Student: The target is large ribosomal subunit protein uL5 from Bacteria candidate phyla: MKKSELFAKLKDHLQLKNINQAPKVDKIIVSMGIGSLVTRKGHKDFEEFEKNLIRITGQKPVLVKSKKAISNFKLREGMPVMLKVTLRGARAYDFLDRFAKMVLPRIRDFSGISKKNFDPKGNLNLGLQNYNIFPELGVDDVNLPMGLQITVVSTAGTPDASQALLQEIGFIFK

The starting design is a 65-residue minibinder: DPDEQEANYYRGQLLIKFQIYQDAEGTEDGERAKQQLIDAAEAFLEVVDSEEEKQNIREFLEELQ

Folding the sequences together gives this model.
């Protein structure tokens, strides 16, 4: 979605004075917490999750390793903790369109996103308990059910502006 | 099985928030990331059955705060 289109649709609602005040999506962060598989089950092969994240996002994830040992979680420095994909530009907007229209409606009893999911800067954080709801994944593609966190970072600056931006993209709020 | 998957989900969320906090520590986002980590740890405490894990998380929260 272009900046000029967002400005035109949001100008009156957000009292925008010029096109540079129009909020836009900066990036989408898709995160999968895999550290529990390492610490609880000794898992060292993440190929299934990497392939599935590529199918969902079109990008290869980065394996993030712990920087510090934390005995409370049985984590040692250098242990894998998560897989992360950062989407920007057209890929981010394409993902959000599919996410809002095809993924969120598959959540049982979904009635809209809570305004509590926004931080003070208007960034949205959503947790999905099972990533098998993505239509890009077939029945045989998911052998280990995993959760995801989806973070939408925008230039909105406030929750109200971010909600208005995401509503124009196709998100439904409570 | 469903109870174990719910606990694994929140454990995964806790680890994600921890990594975000490690990256944000010492930056302008550090205090917000810390609060999100605290919230994730408290959410995990509500679903975990293991008394050992519960105690580990309570000690973590005390050290963090």
């Amino acid at each position: 979605m272009k900046k000029s289109e967002l400005f035109a649709k949001l100008k009156d609602h957000l009292q925008l004075k010029n096109i540079n005040q129009a909020p836009k999506v900066d990036k989408i962060i898709v995160s999968m917490g895999i550290g529990s598989l390492v610490t609880r089950k000794g898992h060292k092969d993440f190929e299934e999750f990497e392939k599935n994240l590529i199918r969902i996002t079109g990008q290869k994830p980065v394996l993030v390793k712990s920087k510090k040992a934390i005995s409370n979680f049985k984590l040692r420095e250098g242990m894998p903790v998560m897989l992360k994909v950062t989407l920007r530009g057209a890929r981010a907007y394409d993902f959000l369109d599919r996410f809002a229209k095809m993924v969120l409606p598959r959540i049982r009893d979904f009635s809209g996103i809570s305004k509590k999911n926004f931080d003070p800067k208007g960034n949205l954080n959503l947790g999905l308990q099972n990533y098998n709801i993505f239509p890009e994944l077939g029945v045989d593609d998911v052998n280990l059910p995993m959760g995801l966190q989806i973070t939408v970072v925008s230039t909105a600056g406030t929750p109200d502006a971010s909600q208005a931006l995401l509503q124009e993209i196709g998100f439904i709020f409570k | 099985d469903p109870d174990e998957q719910e606990a694994n989900y929140y454990r995964g969320q806790l680890l994600i928030k921890f990594q975000i906090y490690q990256d944000a520590e010492g930056t302008e986002d550090g205090e917000r990331a810390k609060q999100q980590l605290i919230d994730a740890a408290e959410a995990f405490l509500e679903v975990v059955d293991s008394e050992e894990e519960k105690q580990n998380i309570r000690e973590f929260l005390e050290e963090l705060q």

Where do they meet?

Tutor: The binder's first helix lies across target strands carrying S31, M82 and Q149, and beside the helical stretch from G35 to K41. Its second helix reaches the target's D119 to K121 loop, and its third meets the loop holding N72 and F73. All structures and outcomes here are computed predictions, not measurements.

Student: The first candidate has N8→L and N56→Q. Binder N8, in helix 1, has no stable contact, while N56, in helix 3, makes a backbone hydrogen bond with target N72. Would the pair help or hurt?

Tutor: Help, by prediction, so this becomes the parent, the design that further changes build on. L8 rests against target L37 and M146, while Q56 only grazes N72. The added nonpolar contact is a plausible cause, but this pair cannot separate the two changes.

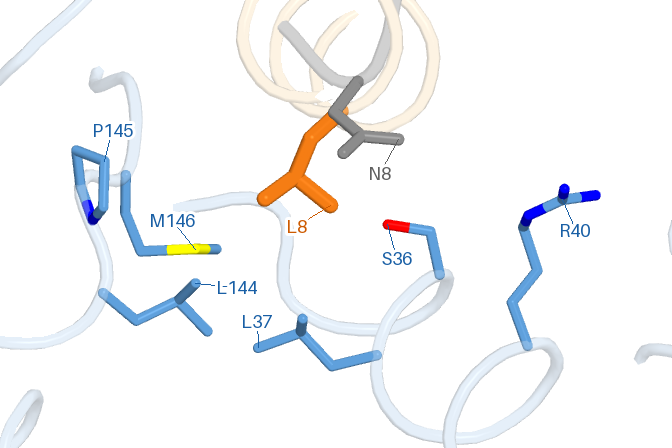
N8→L near target S36, L37, R40 and M146, with the old side chain gray, the new one orange and target residues blue. In every panel, a dashed line is a polar contact in that particular model; the description keeps to bonds found in a majority of the models.

Student: Binder L14, in helix 1, touches target F73. What is your best estimate: does L14→F strengthen, weaken or preserve binding?

Tutor: Preserves it, by this estimate, and the parent stays. The ring reaches target I70 as well as F73, and contacts shift elsewhere. Leucine may already supply the useful packing.

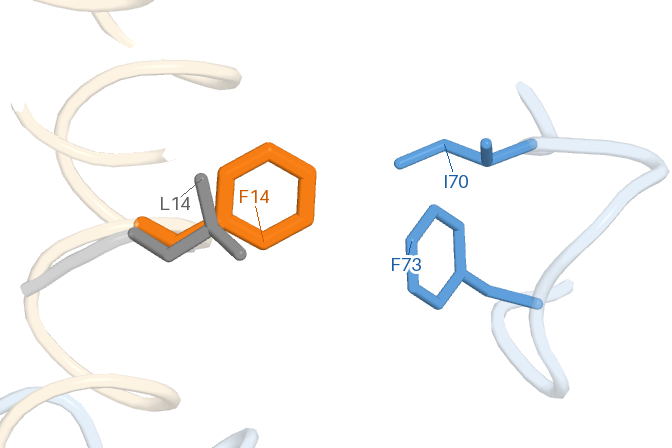
L14→F beside target I70 and F73.

Student: Binder R32, in helix 2, forms a salt bridge with target D119, touches P120 and lies near K121. Should I prioritize R32→I?

Tutor: Yes, predicted binding rises, and I32 joins the parent. It lies against target P120 and K121, and binder Q13 gains a hydrogen bond to target Q149. Removing a positive charge beside the lysine probably outweighs losing the salt bridge.

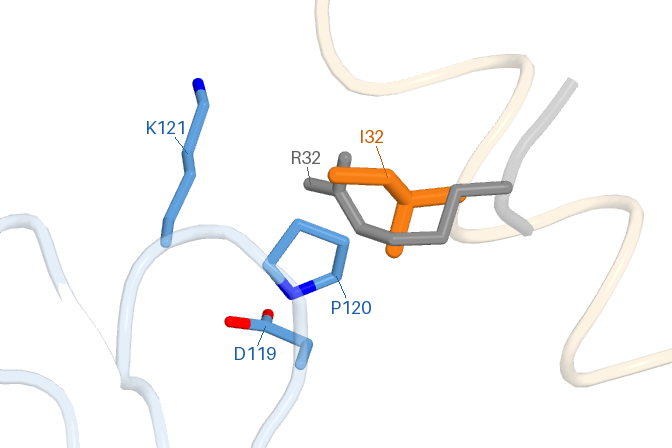
R32→I beside target D119, P120 and K121.

Student: Binder F44, also in helix 2, has no consistent target contact. How would F44→Y change engagement?

Tutor: It strengthens modelled engagement, so Y44 is carried forward with L8, I32 and Q56. The tyrosine hydrogen-bonds to target R40, suggesting that its added hydroxyl supplies a partner that phenylalanine cannot. Binder E4, L8 and R11 also gain contacts with target K41, R40 and T39, respectively.

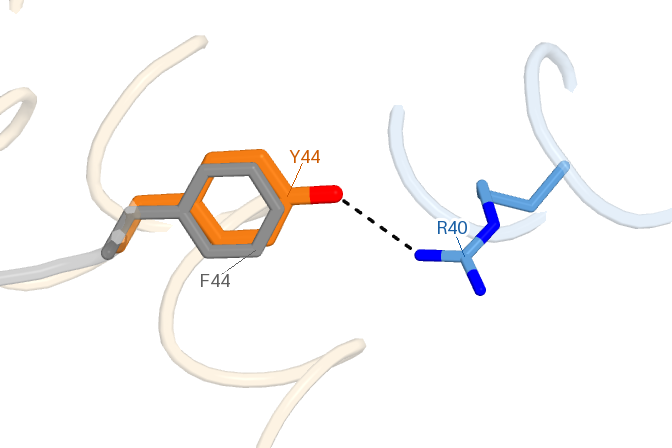
F44→Y beside target R40.

Student: In this parent, binder L14 still touches target F73. What's the likely effect of L14→F now?

Tutor: Likely no real change in predicted binding, so L14 stays. Phenylalanine again adds target I70. In both backgrounds, a broader contact brings no clear benefit.

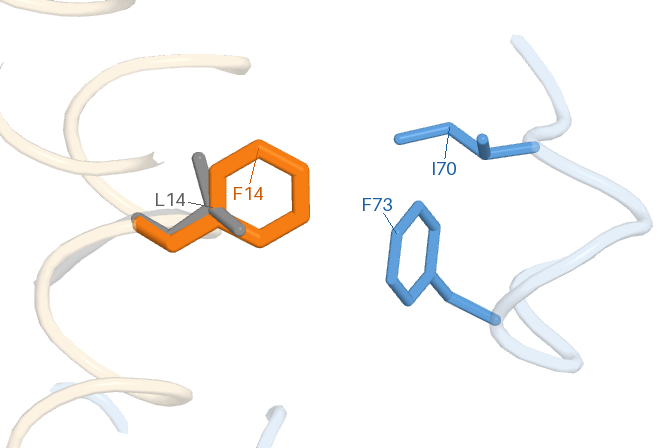
L14→F in the Y44 parent, with target I70 and F73.

Student: Binder D23, in helix 1, forms a salt bridge with target K67. Would D23→E help or hurt?

Tutor: Neither, really, in the prediction, and the parent keeps D23. The longer glutamate has the same charge but finds no lasting partner. That bridge may contribute little, as is common when water competes for the charges.

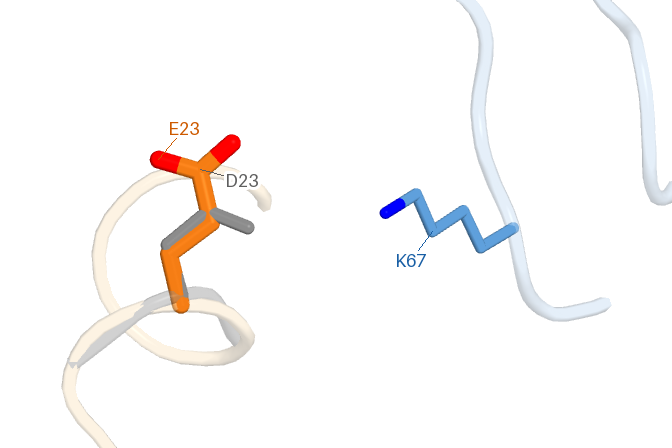
D23→E near target K67.

Student: Binder I32 touches target D119, P120 and K121, and E59, in helix 3, grazes target N72. Do you estimate that I32→E with E59→Y strengthens, weakens or preserves binding?

Tutor: Preserves it, by this estimate, and neither is kept. E32 touches D119 and P120 despite sharing the aspartate's charge, while Y59 hardly meets N72. Unless the changes offset each other, this suggests that being rid of arginine matters more at position 32 than having isoleucine.

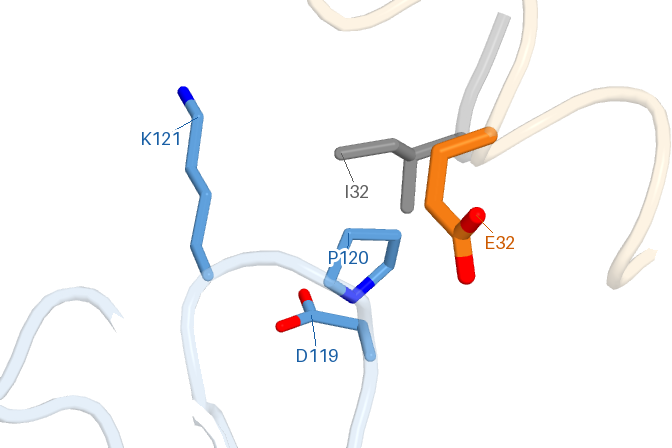
I32→E beside target D119, P120 and K121.

Student: Binder L15, in helix 1, sits against target G35 and F73. Should I prioritize L15→I?

Tutor: No, predicted binding falls, so L15 stays. Isoleucine keeps G35 but trades F73 for target V81. The two side chains are equal in size, so shape is the likely issue: branching next to the backbone may fit this surface less well.

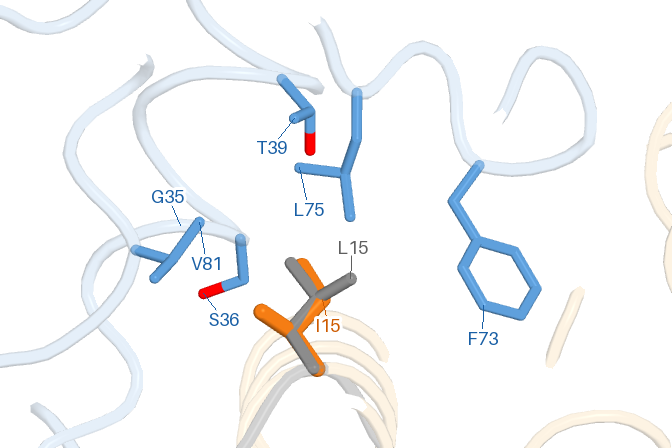
L15→I among target G35, F73 and V81.

Student: Binder L8 now touches target S36, L37 and R40, with a backbone hydrogen bond to S36. How would L8→S change engagement?

Tutor: It weakens computed engagement, and the parent keeps leucine. Serine hydrogen-bonds to S36 but gives up the packing, and binder E4 loses its packing against target K41. A small polar group apparently cannot replace leucine's nonpolar bulk, which supports a role for L8 in the first candidate.

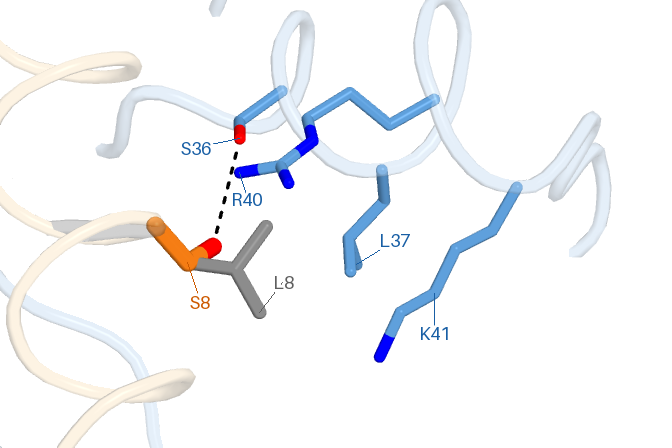
L8→S beside target S36, L37, R40 and K41.

Student: In helix 1, binder Y9 lies on target G127, L128, Q129 and G147, and Q19 touches target V64 and M82. What's the likely effect of Y9→F with Q19→M?

Tutor: Likely a large loss in predicted binding, so neither is adopted. F9 keeps the same four neighbours, while M19 moves to target S66 and V81. The cost could come from that shift, the missing tyrosine hydroxyl, or both.

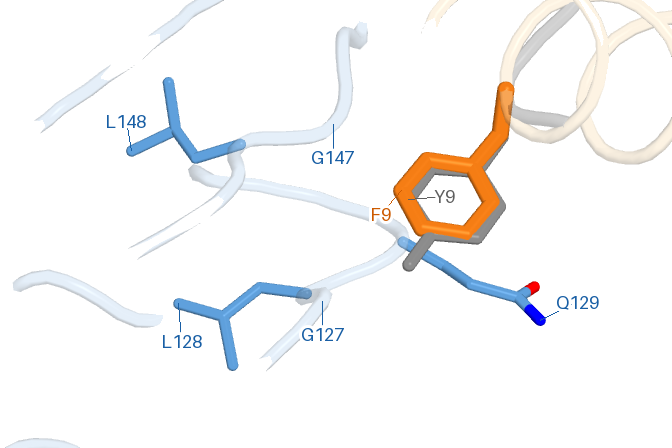
Y9→F against target G127, L128, Q129 and G147.

Student: Binder F18, in helix 1, leans on target I70. Would F18→Y help or hurt?

Tutor: Neither, really, as modelled, and F18 remains. Tyrosine keeps the I70 contact, so the ring seems to do the same job with or without a hydroxyl.

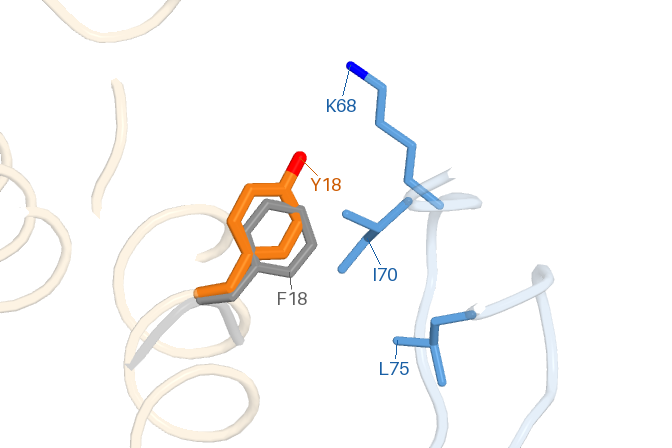
F18→Y near target K68, I70 and L75.

Student: Binder Q13, in helix 1, hydrogen-bonds to target Q149, and L15 touches target G35 and F73. What is your estimate for Q13→M with L15→I?

Tutor: Binding weakens, by this estimate, and the parent stands. M13 loses the hydrogen bond and only brushes target L148 and Q149. I15 meets target G35, L75 and V81 but leaves F73. Since L15→I is unfavorable alone, it may account for the loss, leaving the value of Q13 uncertain.

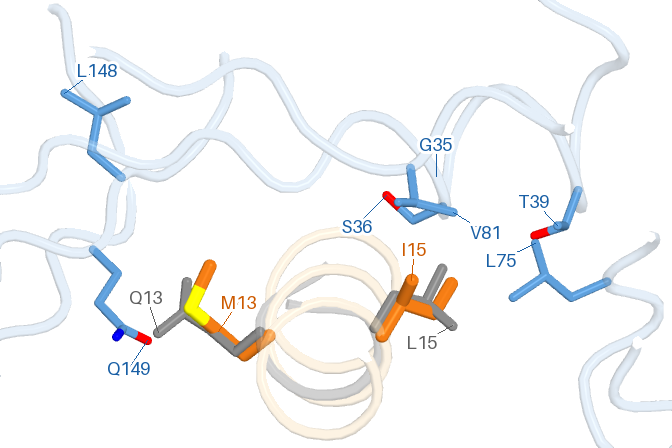
L15→I and Q13→M with target G35, L75, V81, L148 and Q149.

Student: Starting again from binder L15 against target G35 and F73, should I prioritize L15→A?

Tutor: No, predicted binding falls sharply, and L15 is retained. Alanine makes no stable target contact, and binder L8 loses both its packing and its backbone hydrogen bond with target S36. A lone methyl group probably leaves a gap that unsettles the neighbouring interface too.

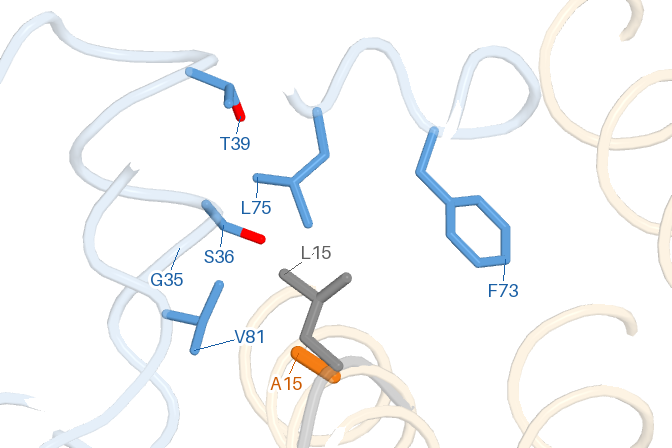
L15→A near target G35, S36 and F73.

Student: In helix 1, binder E4 forms a salt bridge with target K41, while Q22 skims target S66, K67 and K68. How would E4→Q with Q22→W change engagement?

Tutor: It leaves predicted engagement about the same, so neither is carried forward. Q4 lets go of K41, while W22 spreads over target K67, K68, I70 and L75. A gain and a loss may cancel, or both may be unimportant.

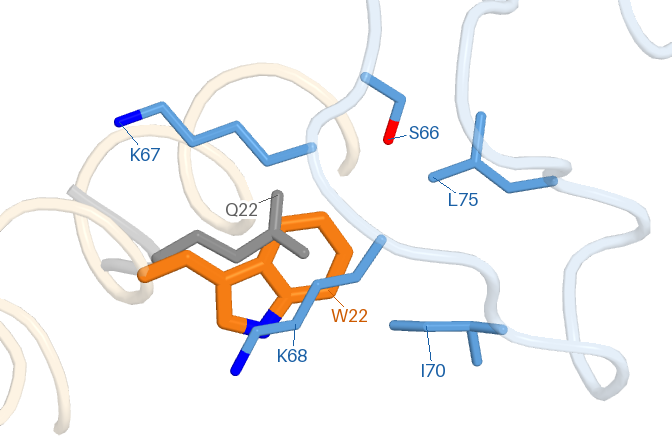
Q22→W beside target K67, K68, I70 and L75.

Student: Binder I16, in helix 1, sits on target S31, G33, M82 and Q149, and F18 touches target I70. What's the likely effect of I16→N with F18→Y?

Tutor: Likely a large loss in computed binding, and the parent is unchanged. Of those four partners, N16 keeps only M82, while Y18 still touches I70. Because F18→Y alone makes little difference, I16→N is the probable cause. Asparagine covers less of this patch, and its amide is costly to bury without hydrogen bonds.

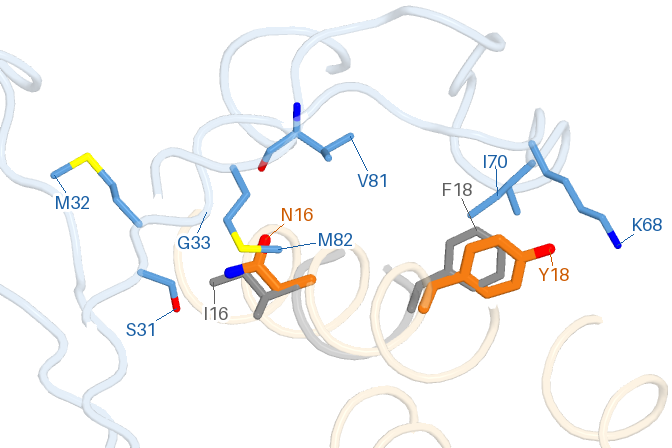
I16→N and F18→Y with target S31, G33, I70 and M82.

Student: Binder Q56 now rests against target N72, making a backbone hydrogen bond and a second hydrogen bond with it. Would Q56→D help or hurt?

Tutor: Neither, really, by prediction, so Q56 stays. The shorter aspartate keeps the packing and the backbone bond but drops the second bond, which therefore seems to add little.

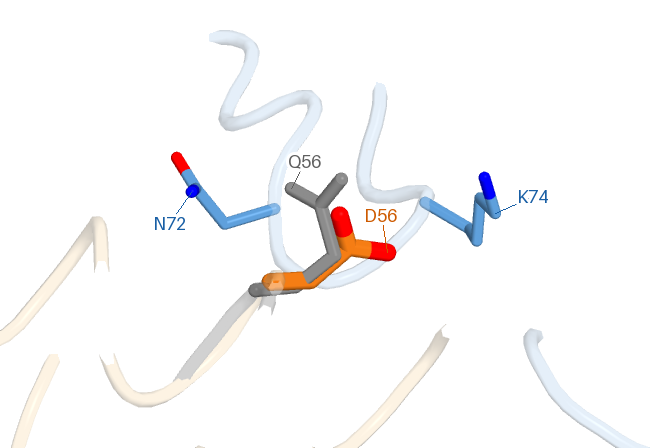
Q56→D near target N72 and K74.

Student: Which design comes out best overall?

Tutor: The parent carrying N8→L, R32→I, F44→Y and N56→Q. It is predicted to bind far better than the start, with a confidently modelled interface. Its sequence is: DPDEQEALYYRGQLLIKFQIYQDAEGTEDGEIAKQQLIDAAEAYLEVVDSEEEKQQIREFLEELQ

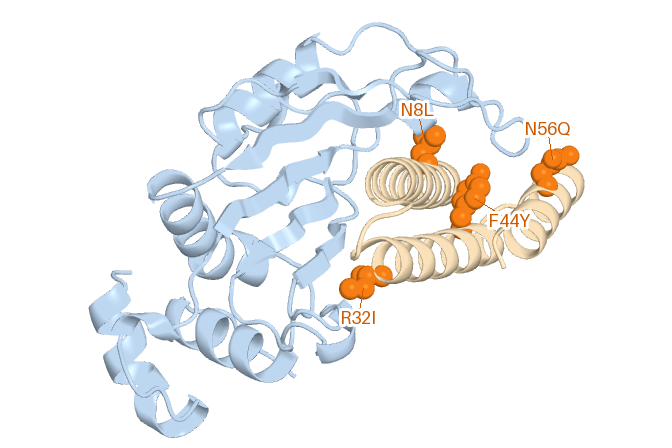
The final complex, with the target pale blue, the binder pale orange and the side chains that differ from the start as orange spheres.

Student: What does this target want from a binder?

Tutor: The predictions favor well-fitted nonpolar side chains along helix 1: leucine at 8 against target S36, L37 and R40, leucine at 15 against G35 and F73, and isoleucine at 16 over S31, G33 and M82. They also favor keeping binder Y9 and Q19, whose separate contributions are unresolved. In helix 2, they favor tyrosine at 44 to hydrogen-bond with target R40, and a residue without positive charge at 32, beside target K121.

Binder positions 14, 18, 23 and 56 tolerate the alternatives tried, without clear gain. The choices to avoid, on these predictions, are serine at 8, alanine or isoleucine at 15, asparagine at 16, arginine at 32, and Y9→F together with Q19→M.